User: An exposed phenylalanine sits on a helix beside two aspartates in my target, the ribonuclease P protein component from a Gammaproteobacteria bacterium. How does my nanobody meet it?

Target: MAFEASAIAIQKQLNQSFPLSHRLAHSYEFDAVFDNNEARISSASLLLLAKQNTRGFNRLGMIVSKKSIPGSVQRSKVKRRIRETFRKIAPEHELGWDIVVLTRPKLNAEVDLTGHLQNSFTSLAEKLR

Starting nanobody: QVQLQESGGGLVQAGGSLRLSCAASGRIDDILFMGWFRQAPGKEREFVAAILWDPFFTKYVDSVKGRFTISRDNSKNTVYLEMNSLKPEDTAVYYCGAPDIDNVKMSSPEGMAYWGQGTQVTVSS

Structure prediction before any mutation:
Amino acid sequence: MAFEASAIAIQKQLNQSFPLSHRLAHSYEFDAVFDNNEARISSASLLLLAKQNTRGFNRLGMIVSKKSIPGSVQRSKVKRRIRETFRKIAPEHELGWDIVVLTRPKLNAEVDLTGHLQNSFTSLAEKLR
Amino acid sequence: QVQLQESGGGLVQAGGSLRLSCAASGRIDDILFMGWFRQAPGKEREFVAAILWDPFFTKYVDSVKGRFTISRDNSKNTVYLEMNSLKPEDTAVYYCGAPDIDNVKMSSPEGMAYWGQGTQVTVSS
């Protein structure tokens, strides 16, 4: 009994960090944002696009280029930074936005990616108000 | 700054197959996706298919799903359109297109900054 309750609690904790329902998973979901985005933030290293959804919470899609970031470990680090920044800057409870983050081919992994992400997500949040 | 060149068009019987190629050159590092469009006589250019360079992601107009396949050759900066089960209504000039760095609208001709010269596909009944 106690072990089952503990295992359930741990699994719930892991599932709530970035649940699958908060991810864009299918090509048609990315298509919708590409074709119908309502806000765009563009910089030398990043492109952010946002389209309103009907879910009542934000979702994140990530496109991290192998050409600009060829190492799989480095791509995983980039994806983790994007997710962390997304969680910190998530908008108000009544807003639901599908957000796509694209790394541009000129992305330099030695640059302060976290700072660039924070700036880009902050700018996006201001446009979405 | 980006040059696109289509090839592979021709005359084919209904039910036949063709493979189109689009070779990209120039400043292609900034290009996120490439697409195929077509224009029949007297009509506007319409979307056919698109593919992202990385990661792999494809989109098709409904009328070609299951018949056409878009693909790429990573080593040659070339995008292909494999066209099977061709119909007379597929007759058109086929263009490949690429967006400017800030445009990501894959299915809109207005979003393309670069076009090839086109290759004629004619499907006879």

Model: The structures are models, and every effect on binding comes from computation rather than experiment. With each chain numbered sequentially, that residue is target F34, contacted by binder L52 in CDR2 and V104 and M106 in CDR3. Beside it, target D35 forms a salt bridge with binder K59 and a hydrogen bond with binder S107. This nanobody is the first baseline.

User: What happens with D to K at position 54, F to V at 57 and S to Y at 107?

Model: The design ranks far lower, with no reliable pose. In the baseline, binder D54 hydrogen-bonds to the backbone of target K66 and K67, and F57 lies against target S27, F30 and D31. Lysine may be repelled, valine may cover less helix, and tyrosine may crowd target D35.

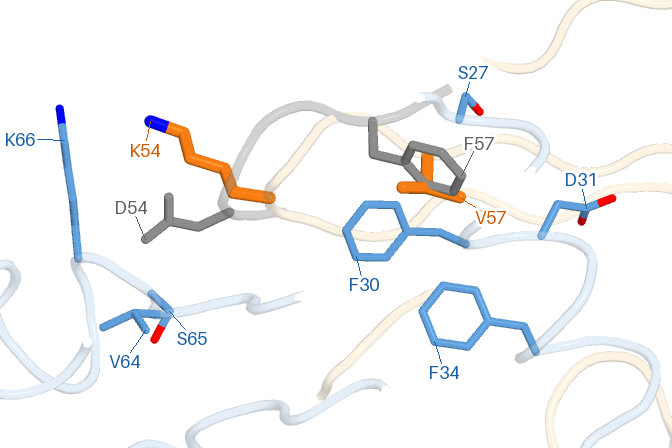
D to K at position 54 and F to V at 57 near target F30 and K66, with old side chains gray, new ones orange and target residues blue. Throughout, dashed lines are the polar contacts of just the one model drawn; the text counts only contacts that most of the models share.

User: And L to F at position 32, with T to I at 58?

Model: The rank is about level, so the baseline stays. In CDR1, F32 keeps leucine's contact with target L102 and adds F34 and I63, while either residue at 58 only grazes target S27. Losses elsewhere, including binder D102's salt bridge to target R104, may offset the extra packing.

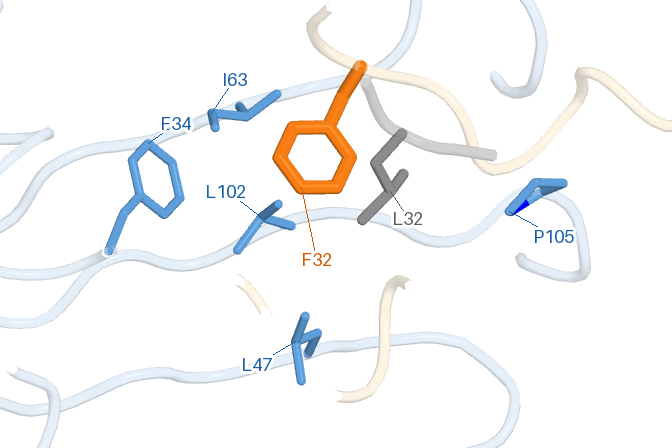
L to F at position 32, with target F34, I63 and L102.

User: What about D to T at position 30, T to I at 58 and K to Q at 59?

Model: That ranks lower, and its placement is uncertain. Binder D30 and T58 hardly reach the target, so the likelier cost is at 59, where neutral glutamine cannot keep the salt bridge to target D35.

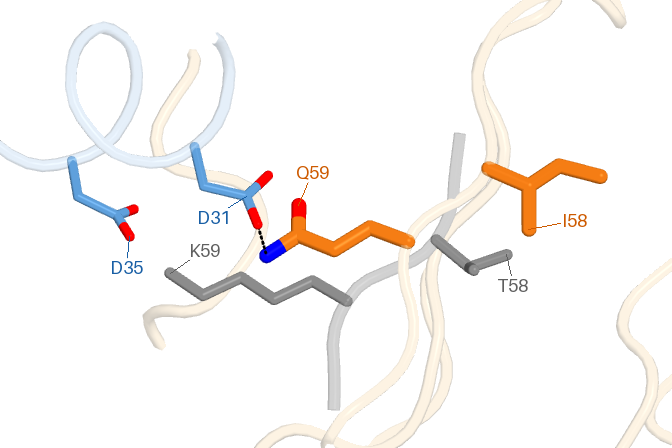
K to Q at position 59 and T to I at 58, with target D31 and D35.

User: K to A at position 59, I to L at 101 and N to S at 103?

Model: This also ranks lower, without a dependable pose. Alanine removes the charge facing target D35, though reshaping binder I101, which rests against target R104, could matter too. Binder N103 only skims target R40.

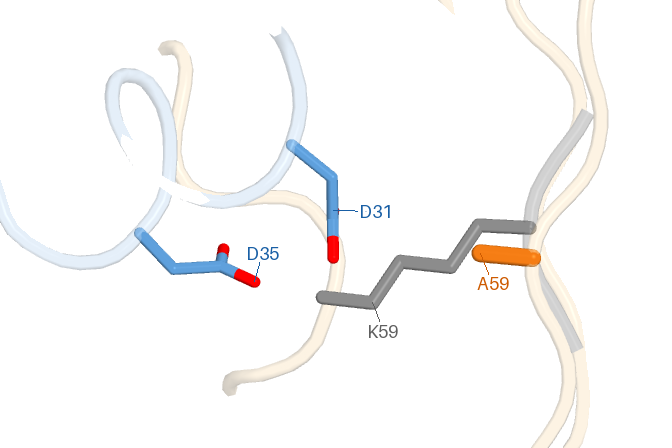
K to A at position 59, beside target D31 and D35.

User: How about R to Y at position 27, K to Y at 59 and V to Q at 104?

Model: It ranks far lower, and the new contacts cannot be trusted. Binder R27 has no stable contact to lose. More plausibly, the design suffers from losing K59's charge and putting a long polar side chain where V104 meets target F34 and L49.

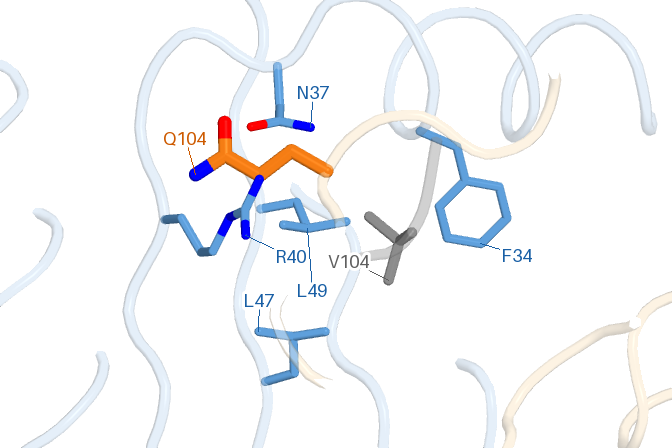
V to Q at position 104, laid onto the baseline pose near target F34 and L49.

User: D to E at position 54, K to Y at 105 and S to K at 107?

Model: The combination ranks lower, with no clear pose. Glutamate may be too long for D54's hydrogen bonds to the target backbone, and the other mutations replace two residues touching target D35.

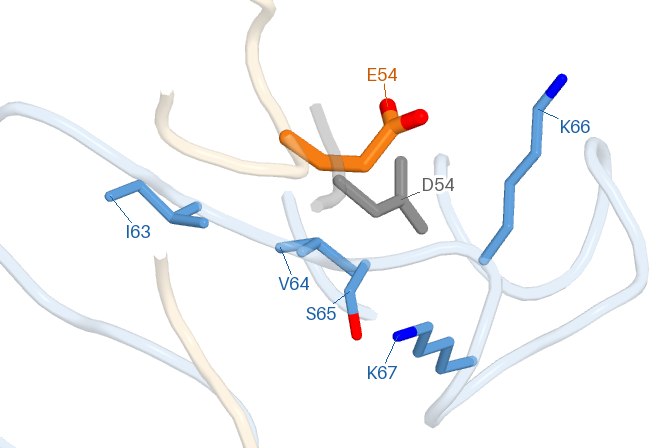
D to E at position 54, with target S65, K66 and K67.

User: D to F at position 102 and V to A at 104?

Model: These rank lower, again without a settled pose. Phenylalanine cannot reproduce binder D102's hydrogen bond to target S42 or salt bridge to target R104, and alanine offers target F34 and L49 less hydrophobic surface. Either could be responsible.

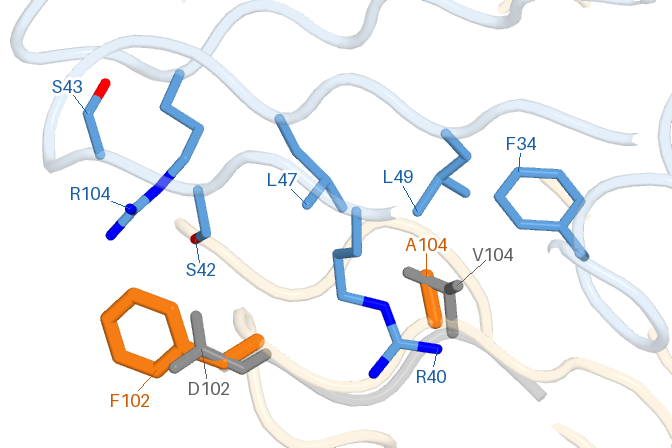
D to F at position 102 and V to A at 104, with target S42, L49 and R104.

User: What of D to Y at position 54, F to H at 57 and I to Y at 101?

Model: This design ranks higher and becomes the baseline. Binder Y54 trades hydrogen bonds for packing against target K67. H57 keeps a ring on the helix and adds a hydrogen bond to target D31, while Y101 contacts target L47 instead of R104. Binder V104 gains contacts with target N37 and L47, though D102 loses its bonds to target S42 and R104. No single mutation can take the credit.

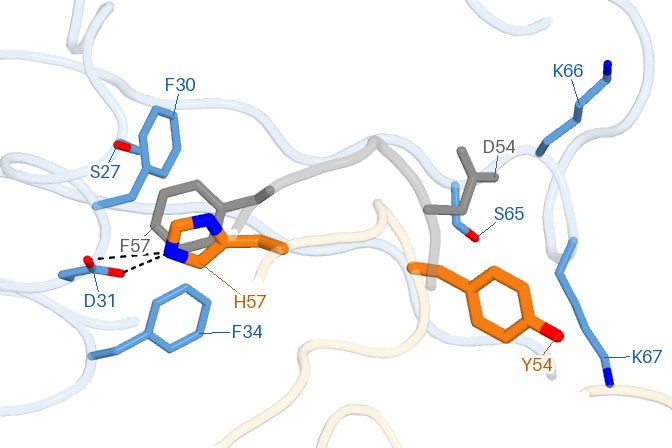
D to Y at position 54 and F to H at 57, with target D31 and K67.

User: From there, H to D at position 57, N to Q at 103 and V to E at 104?

Model: The result ranks far lower and has no trustworthy pose. Aspartate probably repels target D31, histidine's former partner, while glutamate would bring charge against hydrophobic target L47 and L49.

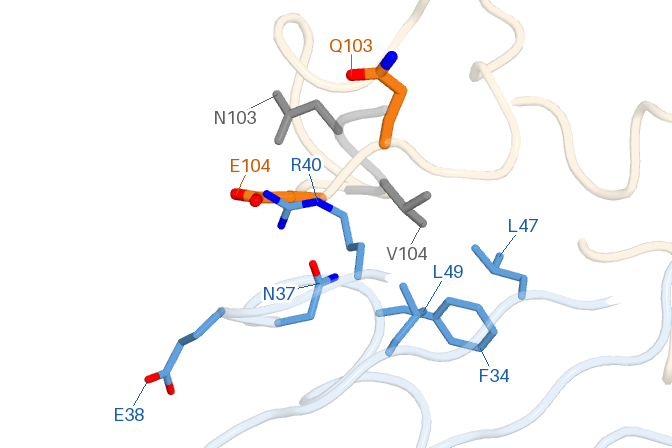
V to E at position 104 and N to Q at 103, laid onto the baseline pose near target R40, L47 and L49.

User: D to S at positions 29 and 30, plus L to F at 32?

Model: That ranks far lower. Binder F32 adds target F34 and L47 to its L102 contact, and the serines, like the aspartates, only brush the surface. Binder R72 now approaches target K67, and removing two acids near this basic region may hurt, but the contacts do not clearly explain so large a drop.

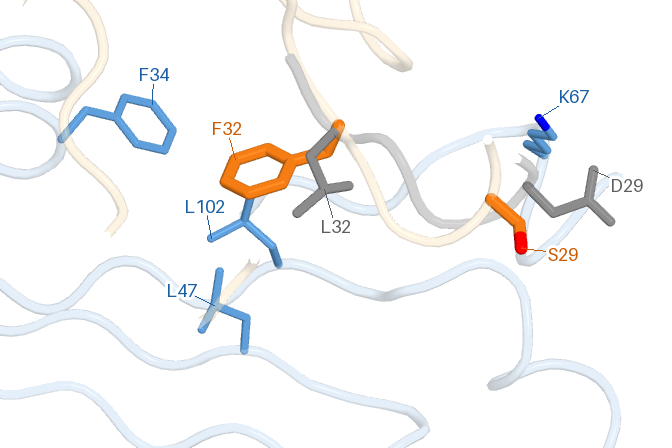
L to F at position 32 and D to S at 29, with target F34, L47, K67 and L102.

User: P to A at position 55, V to I at 104 and K to R at 105?

Model: Together they rank higher, and all three enter the baseline. Where lysine only grazes the helix, binder R105 hydrogen-bonds to the backbone of target D35 and N37 and to N37's side chain. Arginine's several donors plausibly suit this helix end, although its effect is not isolated. Binder I104 still touches target L49, and position 55 stays marginal.

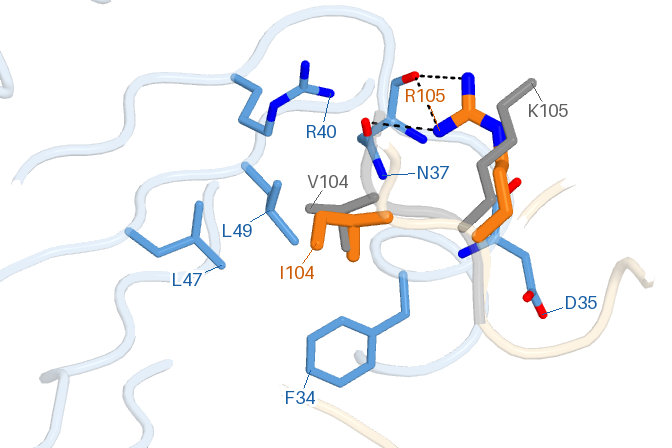
V to I at position 104 and K to R at 105, with target D35, N37 and L49.

User: L to F at position 52, T to R at 58 and S to R at 107?

Model: This ranks far lower. Binder F52 contacts target F34 and L102 instead of I63, and R58 finds no stable partner. R107 gains a salt bridge to target D35, but binder K59 and M106 lose their bonds to it. The added bulk may disrupt that network.

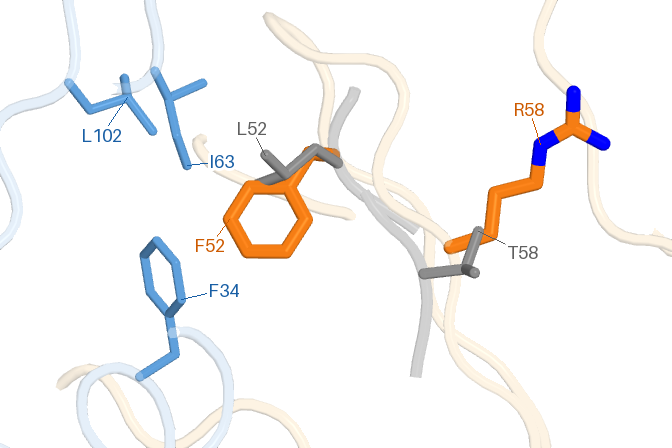
L to F at position 52 and T to R at 58, with target F34, I63 and L102.

User: L to S at position 52 and H to R at 57?

Model: The pair ranks lower. Serine loses leucine's contact with target I63, while arginine loses histidine's hydrogen bond to target D31 and packing against F34. Poorer coverage of the hydrophobic patch is a likely cost.

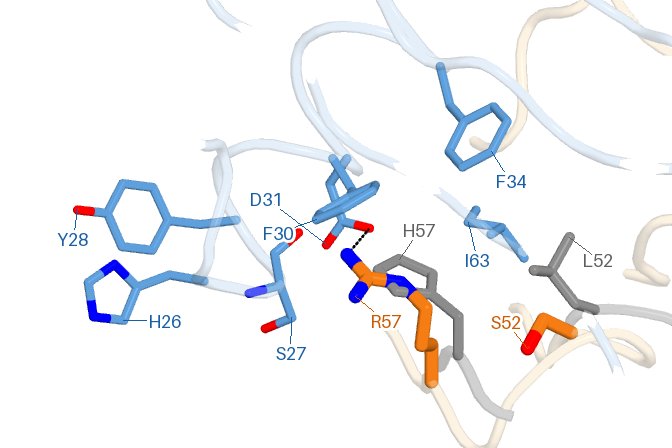
L to S at position 52 and H to R at 57, with target D31, F34 and I63.

User: K to R at position 59, N to K at 103 and I to T at 104?

Model: The rank is essentially unchanged, and the baseline stands. Binder R59 bridges to target D31 as well as D35, and K103 remains peripheral. T104 keeps contact with target L49 and hydrogen-bonds to N37 and F34's backbone. Binder R105 loses its bonds to target N37, perhaps cancelling those gains.

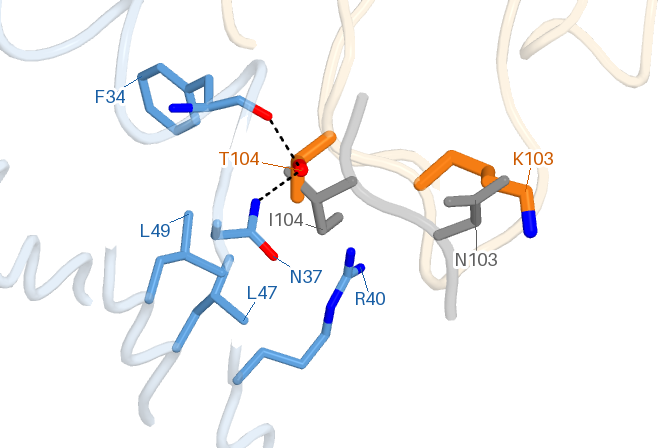
I to T at position 104 and N to K at 103, with target F34, N37 and L49.

User: L to I at position 32 and D to E at 102?

Model: This ranks higher and becomes the baseline. Binder position 32 still touches target L47, and 102 keeps its backbone hydrogen bond to target R40, so their own contacts do not explain the gain. A subtle shift may help: binder I104 now reaches target L47, and M106 packs against target D31 and D35.

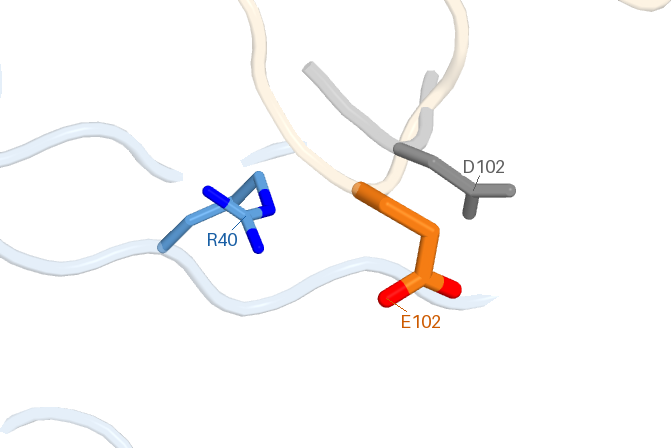
D to E at position 102, beside target R40.

User: Which design is best overall, and what does this target want?

Model: The current baseline ranks far higher than the start, with a confidently predicted interface: QVQLQESGGGLVQAGGSLRLSCAASGRIDDIIFMGWFRQAPGKEREFVAAILWYAFHTKYVDSVKGRFTISRDNSKNTVYLEMNSLKPEDTAVYYCGAPDYENIRMSSPEGMAYWGQGTQVTVSS

It carries I32, Y54, A55, H57, Y101, E102, I104 and R105.

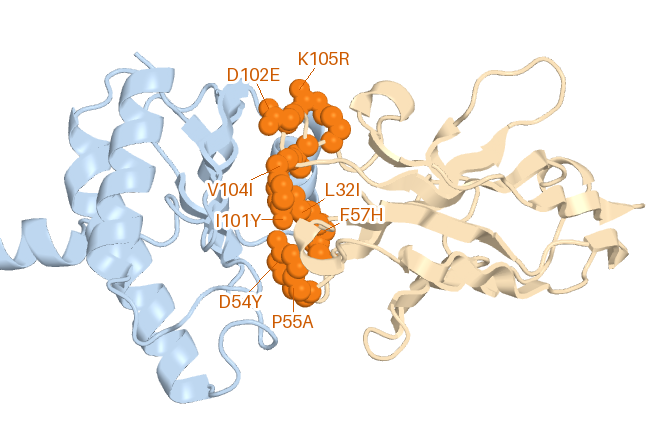
The final complex, with the target pale blue, the binder pale orange and mutated side chains as orange spheres.

The predictions favor hydrophobic cover over target F34, L47, L49 and L102, using aliphatic binder residues at 32 and 52, methionine at 106 and a beta-branched residue at 104. Around target D31, D35 and N37, they favor histidine at binder position 57, a positive charge at 59, arginine at 105 and serine at 107. Binder tyrosines at 54 and 101 lie against target K67 and R104.

Because the mutations come in groups, individual preferences remain inferences. The higher-ranking designs avoid an uncharged residue at binder position 59, an acid at 57, long polar side chains at 104, bulk at 107, and loss of L52 or the CDR1 aspartates.